Interviewer: What surface does the binder cover? The target is a 2'-5' RNA ligase family protein from Adhaeribacter.

Its sequence is MVAVVSLLDAKHTRMVNEIIADLERIFGLKGVKITADPHITWLICEVEKLTELKSYLKEVAGQTTSVQVKTTGIGIFTGEHPVIFVPVIRADGFNQVHAELFRGIRTFSRQTVNFYDPDNWVPHISLALRDTTSDLLPQIVQYLNQRTYNWKIQLDNISILKNEANQYLLDETYMFANSVKVG

The starting 69-residue minibinder is MSKIELLEENQIEARMFNYIVEQDGKERTYTLAYDDDPDSDEAEAEIFKDDKFIGKITKKEFKKMIKEN

This is the structural model for those sequences.
């Protein structure tokens, strides 16, 4: 199983990592660390043709210029172990990249995870998951509400995370067209 | 006959849950991605066994599989 994602820019990676570190320090929450880097997930799939998928993703990235996304607030996927996240606003440019990826990835996959289908997809940046509890939820929300989450994030990549031993590890990164790293 | 004992249940997305189980001294992971409200026992999910899609199952059927073993 692989996740097709975009890694955040350096500024917002640091901001999210600081929030995650604070949640661990204050509440003991470390379940979100099943993935090493902060990201936005486009799709999750069981890949049938990995080499062809990689070539496709590299091509899509090479035809995509930098995408700015906006975030706002805090979201919760409810349950006994709630997921706490920063929602990503589905603007037209962002939706168009997702629609292209959804169309193309299915030709190289045995199965795509239904939650990432265009009609189901709630794009987000996870702050806490797995080891969360209903009992902690009010305190977590009170703590997080001391910040604002109205970010403008530049996305400059498509990346593959591979599931290995119940952890999603970075496999490859494909940079968008005309993406230039500063420094 | 081998039992399937639940070790851990995690929500990892909006309607996606990981179940870490033990069977025959081996740890396995089931992932259920629900099409519908996972609070319903009749909710249907896409099920993955050790990251391999193996079909669809209801929550009721999955609970029975784990509980009976």
């Amino acid at each position: 199983m692989v996740a097709v994602v975009s890694l955040l820019d350096a500024k917002h990676t640091r901001m999210v990592n600081e929030i995650i570190a604070d949640l661990e320090r204050i509440f003991g929450l470390k379940g979100v660390k099943i993935t090493a880097d902060p990201h936005i997930t486009w799709l999750i799939c069981e890949v049938e043709k990995l080499t062809e998928l990689k070539s496709y993703l590299k091509e899509v990235a090479g035809q995509t210029t930098s995408v700015q996304v906006k975030t706002t607030g805090i979201g919760i996927f409810t349950g006994e172990h709630p997921v706490i996240f920063v929602p990503v606003i589905r603007a037209d440019g962002f939706n168009q990249v997702h629609a292209e990826l959804f169309r193309g990835i299915r030709t190289f996959s045995r199965q795509t995870v239904n939650f990432y289908d265009p009609d189901n997809w709630v794009p987000h940046i996870s702050l806490a998951l797995r080891d969360t509890t209903s009992d902690l939820l009010p305190q977590i929300v009170q703590y997080l509400n001391q910040r604002t989450y109205n970010w403008k994030i530049q996305l400059d990549n498509i990346s593959i995370l591979k599931n290995e031993a119940n952890q999603y590890l970075l496999d490859e990164t494909y940079m968008f067209a005309n993406s230039v790293k500063v420094g | 006959m081998s039992k399937i004992e639940l070790l851990e249940e995690n929500q990892i997305e909006a309607r996606m849950f990981n179940y870490i189980v033990e069977q025959d001294g081996k740890e396995r992971t089931y992932t259920l991605a629900y099409d519908d409200d996972p609070d319903s026992d009749e909710a249907e999910a896409e099920i993955f066994k050790d990251d391999k899609f193996i079909g669809k199952i209801t929550k009721k059927e999955f609970k029975k599989m784990i509980k009976e073993n």

Designer: It covers a patch of strands and loops, with hydrophobic F77, V113 and F115 among polar Q111, N114 and R130. All structures and outcomes here come from a structure prediction model, and none has been tested experimentally.

Interviewer: The first round makes Q11L and K52A in the binder. What happens?

Designer: The pair is predicted to impair binding. Q11, in strand 1, hydrogen-bonds to the backbone of target T78, which a leucine side chain cannot do, while K52 only grazes target E46. The variant has no reliable placement, so the cause is uncertain.

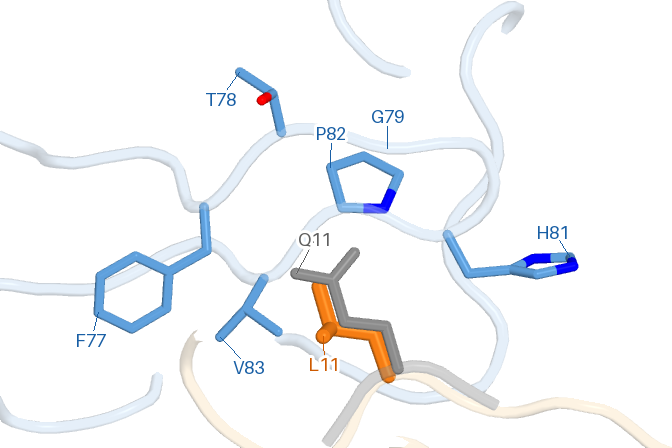
Q11L laid onto the earlier pose near target T78 and V83, with the old side chain gray, the new one orange and target residues blue. Here and below, any dashes link polar atoms that lie close in one sampled model; the text follows the consensus of the predictions, so the two can differ.

Interviewer: What about E13D with D35N?

Designer: That variant is predicted to bind far more tightly and becomes the best design so far. In strand 1, E13 hydrogen-bonded to target Y116 and H124; the shorter D13 keeps the Y116 bond and nestles against I44 and Y116. Loop residue 35 trades a hydrogen bond to target N114 for packing there and a bond to the F115 backbone. Either substitution could be responsible.

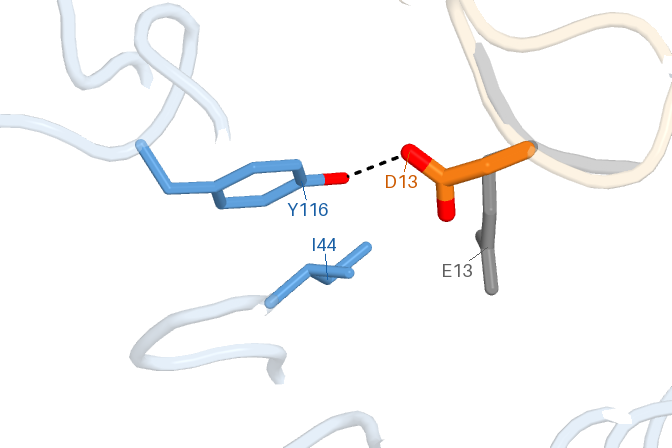
E13D beside target I44 and Y116, with the old binder laid onto the new pose.

Interviewer: And E22K with N35D?

Designer: Predicted binding is essentially unchanged, so neither is kept. Position 22 makes no lasting contact either way, and D35 loses the bond to target F115. That this costs so little suggests D13 supplied most of the previous gain.

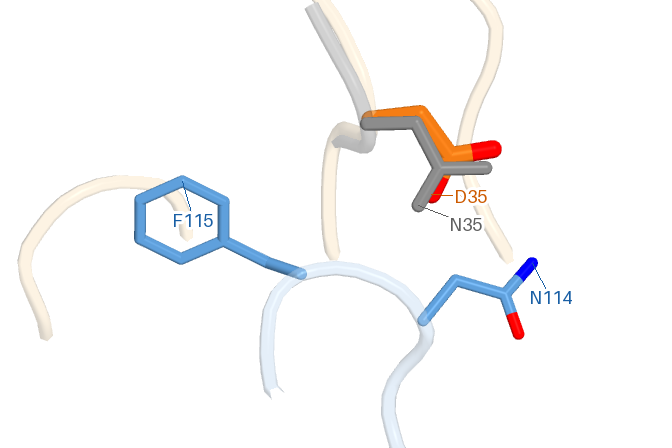
N35D beside target N114 and F115.

Interviewer: How does F53H fare?

Designer: It is strongly disfavored by the calculation. In strand 5, histidine keeps phenylalanine's backbone hydrogen bond to target E46 and its contact with Q111, so local contacts don't explain the result. The pose shifts, however, and binder N10 and Q11 lose bonds to target R130. Perhaps the more hydrophobic ring helps seat the binder.

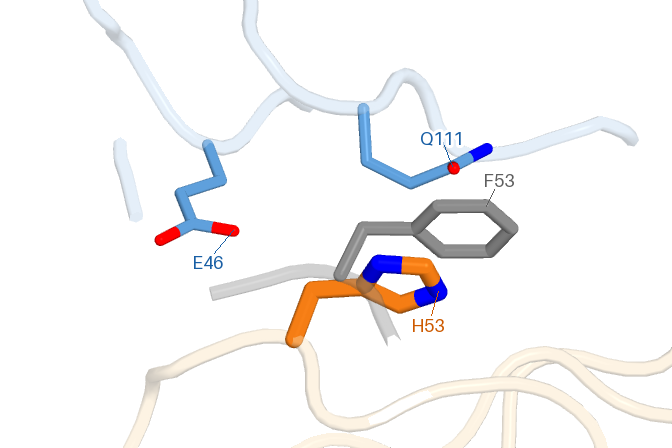
F53H beside target E46 and Q111.

Interviewer: Next come E46F and F48N.

Designer: Together they are computed to be unfavorable. In strand 4, the binder's E46 hydrogen-bonded to target Q111 and the N114 backbone; phenylalanine offers only packing. F48 lay against target M1, E46 and Q111, whereas asparagine just brushes M1 and N163. Both losses may matter.

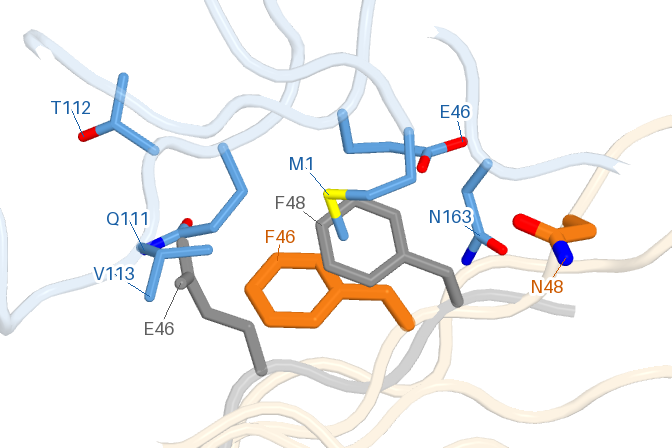
E46F and F48N near target M1, Q111 and V113, with the old binder laid onto the new pose.

Interviewer: What do D37S and F53N do?

Designer: They are predicted to destabilize the complex severely, and no dependable pose emerges. Loop residue D37 had a hydrogen bond to target T78, which serine may be too short to make. Losing the F53 ring is also suspect, given the histidine result.

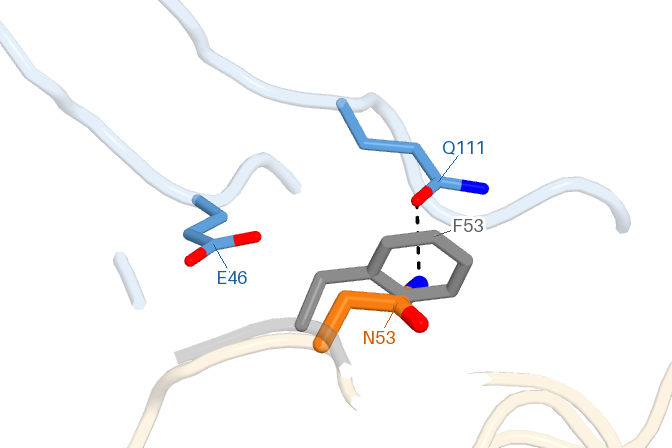
F53N beside target E46 and Q111.

Interviewer: And K56Y?

Designer: The calculation favors it, and it joins the best design so far. Lysine in strand 5 hardly reached target N114, while tyrosine hydrogen-bonds to both Q111 and N114. A rigid ring with a hydroxyl tip plausibly suits these amides better than a flexible chain.

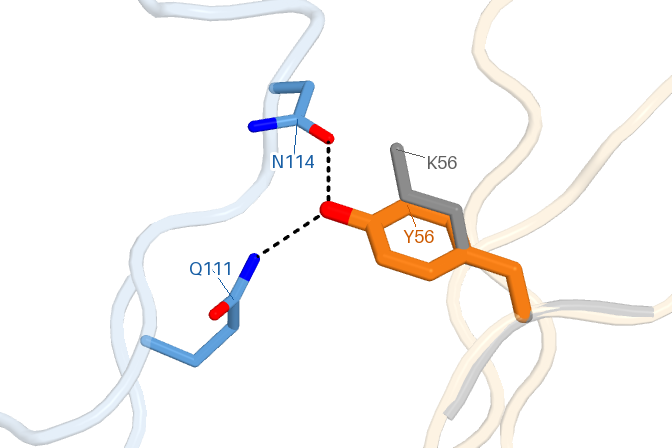
K56Y beside target Q111 and N114.

Interviewer: What follows from M16E with F53H?

Designer: Much weaker binding is predicted, with no trustworthy pose. M16, in strand 2, rested on target I44 and V113, an unwelcoming place for a charge. But F53H was strongly disfavored alone, so glutamate's share is unknown.

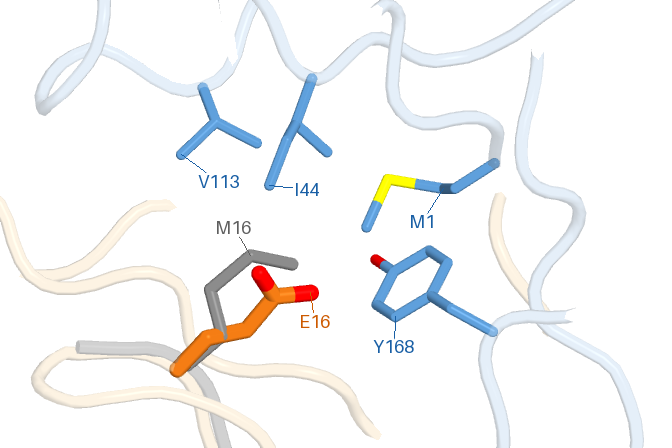
M16E laid onto the earlier pose near target I44 and V113.

Interviewer: How about D39K and E46Q?

Designer: These are predicted to improve binding, and both are carried forward. Binder Q46 gives up the bond to target Q111 but bonds to the T112 backbone and to both backbone and side chain of N114. An amide can donate as well as accept hydrogen bonds, which may suit this stretch. Loop residue K39 still touches target G79 but loses aspartate's bond to the E80 backbone, and binder Y56 now bonds only to N114. The credit cannot be divided.

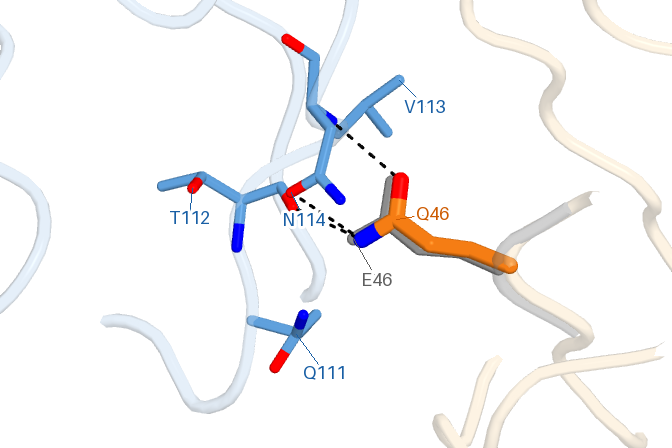
E46Q beside target Q111, T112, V113 and N114.

Interviewer: Then R15I with K59R?

Designer: The calculation disfavors them heavily. Loop residue R15 lay against target F77 and F115 and hydrogen-bonded to the T78 backbone; isoleucine retains only the F115 contact. R59, in the helix, gains a salt bridge to target E80, which apparently cannot compensate.

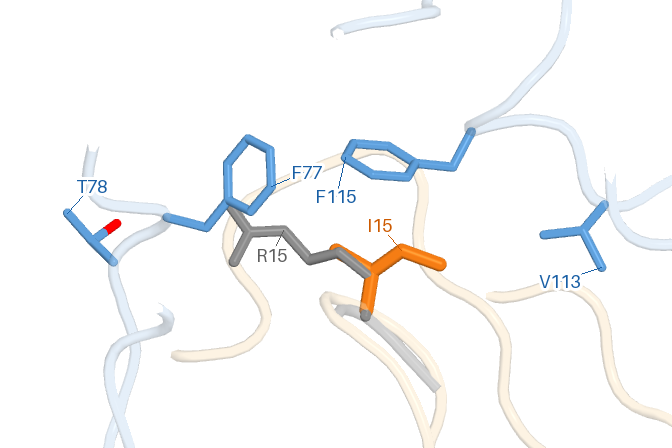
R15I near target F77, T78 and F115.

Interviewer: What of E8N and Q11Y?

Designer: This variant is predicted to bind far more weakly. Both sit in strand 1, where N8 loses glutamate's hydrogen bond to target N166. Q11, by now against target L129 and R130, bonded to the R130 backbone; tyrosine adds contact with V83 but forfeits that bond. Extra bulk seems a poor substitute for these polar links.

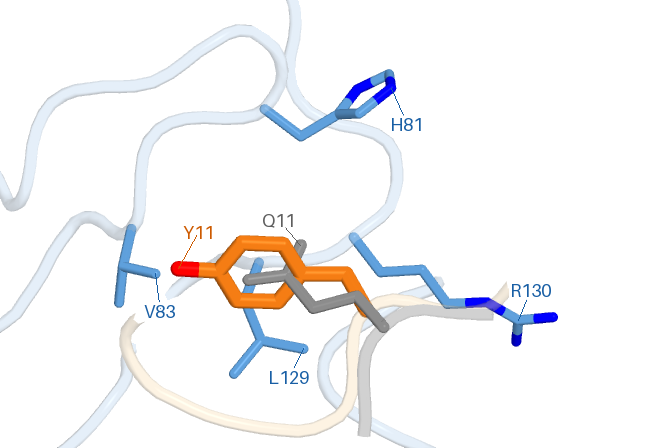
Q11Y near target V83, L129 and R130.

Interviewer: And T31N with F48H?

Designer: They are predicted to destabilize the complex. Position 31, in strand 3, only skims target M1 before and after. H48 keeps touching M1 and gains a hydrogen bond to target E46, but leaves Q111. The phenyl ring's packing may be worth more than that bond, though T31N could contribute.

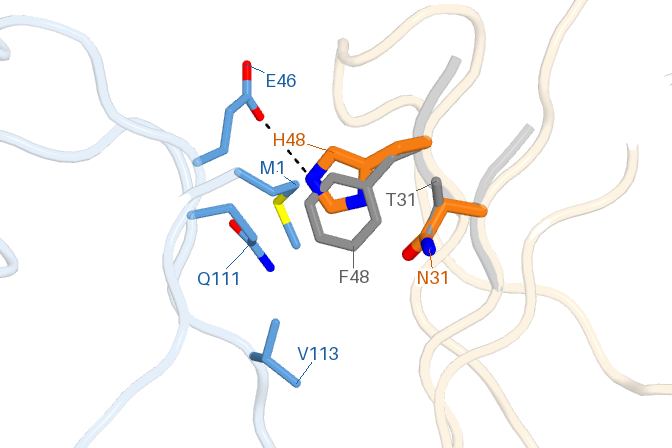
F48H and T31N near target M1, E46 and Q111.

Interviewer: What happens with F48N and D51L?

Designer: The pair is computed to be highly unfavorable, and the binder's position becomes uncertain. F48 and loop residue D51 both leaned on target M1. Every variant lacking F48 has done worse, which points to the ring, although it was never replaced alone.

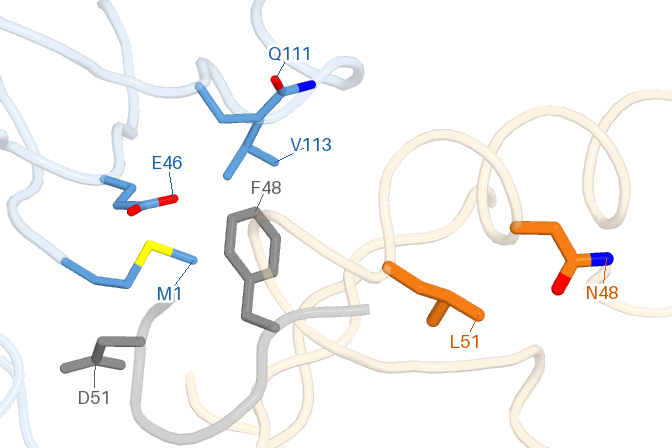
F48N and D51L laid onto the earlier pose near target M1 and Q111.

Interviewer: How does A33F do?

Designer: It is predicted to impair binding. Alanine in strand 3 touched target V113, and phenylalanine reaches M1 and I44 as well. Yet binder D13 loses target Y116, and R15 loses F77. The larger side chain probably wedges neighboring contacts apart.

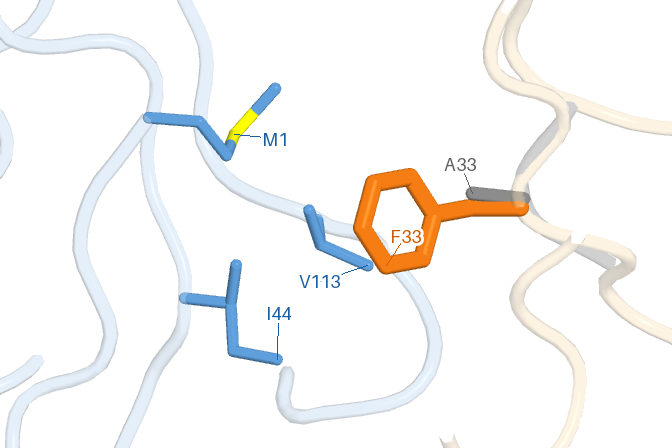
A33F near target M1, I44 and V113.

Interviewer: What about Q11N and I20K?

Designer: The calculation strongly disfavors this combination. N11 keeps the bond to the target's R130 backbone but no longer reaches L129. In strand 2, K20 loses isoleucine's faint contact with target N166. Binder E8 and I12 also let go of N166, so strand 1 may be seated less well.

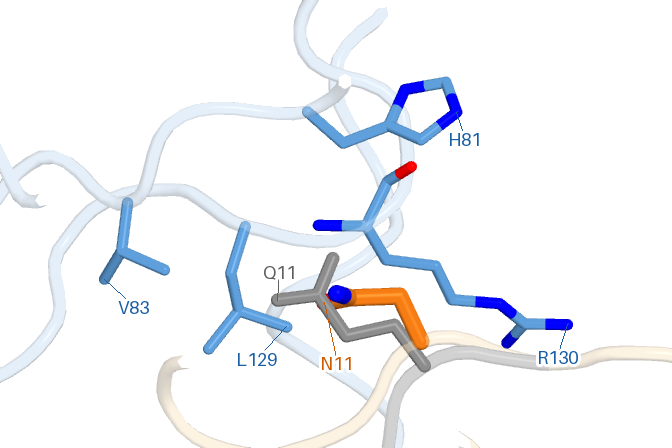
Q11N near target L129 and R130.

Interviewer: And M16V with Q46N?

Designer: They are predicted to weaken binding greatly. V16 loses target V113 and scarcely meets I44. N46 still bonds to the target's N114 backbone, but loses the N114 side-chain bond, T112 and V113. Each keeps similar chemistry with less length, so reach is the likely problem.

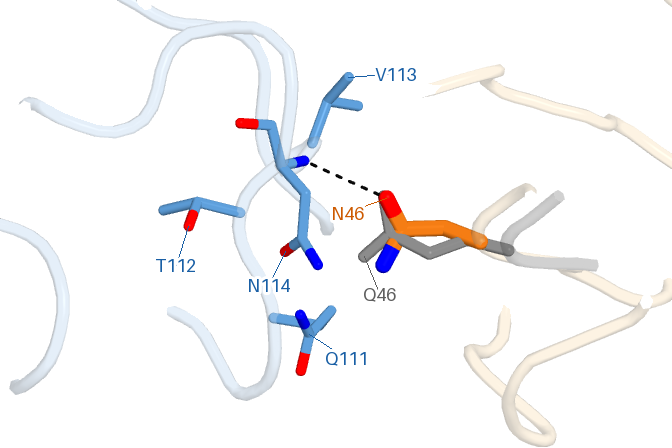
Q46N beside target T112, V113 and N114.

Interviewer: Which design is best overall?

Designer: The one carrying E13D, D35N, D39K, E46Q and K56Y. It is predicted to bind far more tightly than the start, and its modelled interface is confident.

Its sequence is MSKIELLEENQIDARMFNYIVEQDGKERTYTLAYNDDPKSDEAEAQIFKDDKFIGYITKKEFKKMIKEN

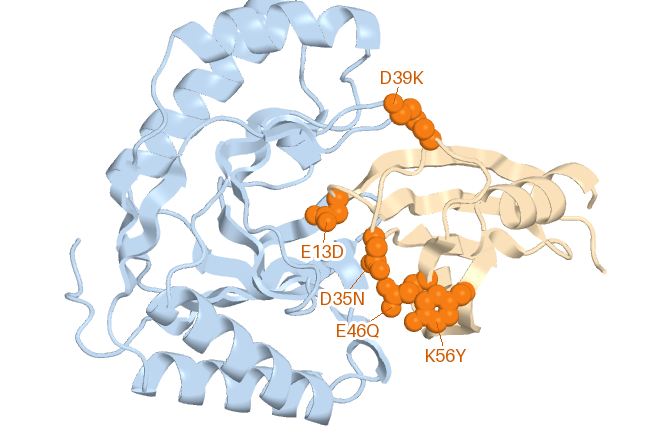
The final complex, with the target pale blue, the binder pale orange and side chains that differ from the start as orange spheres.

Interviewer: So what does this target want from a binder?

Designer: The predictions favor polar side chains of the right length: aspartate at binder position 13 against target Y116, glutamine at 11 by L129 and R130, and glutamine at 46 along T112 to N114, with tyrosine at 56 also bonding to N114. They favor arginine at 15 against target F77 and F115, methionine at 16 over I44 and V113, and phenylalanines at 48 and 53 around Q111. Evidence is most direct at 33, 53 and 56, which were changed alone. The calculations argue against bulk at 33, polar replacements for either phenylalanine, and shortening the side chains at 11, 15, 16 or 46.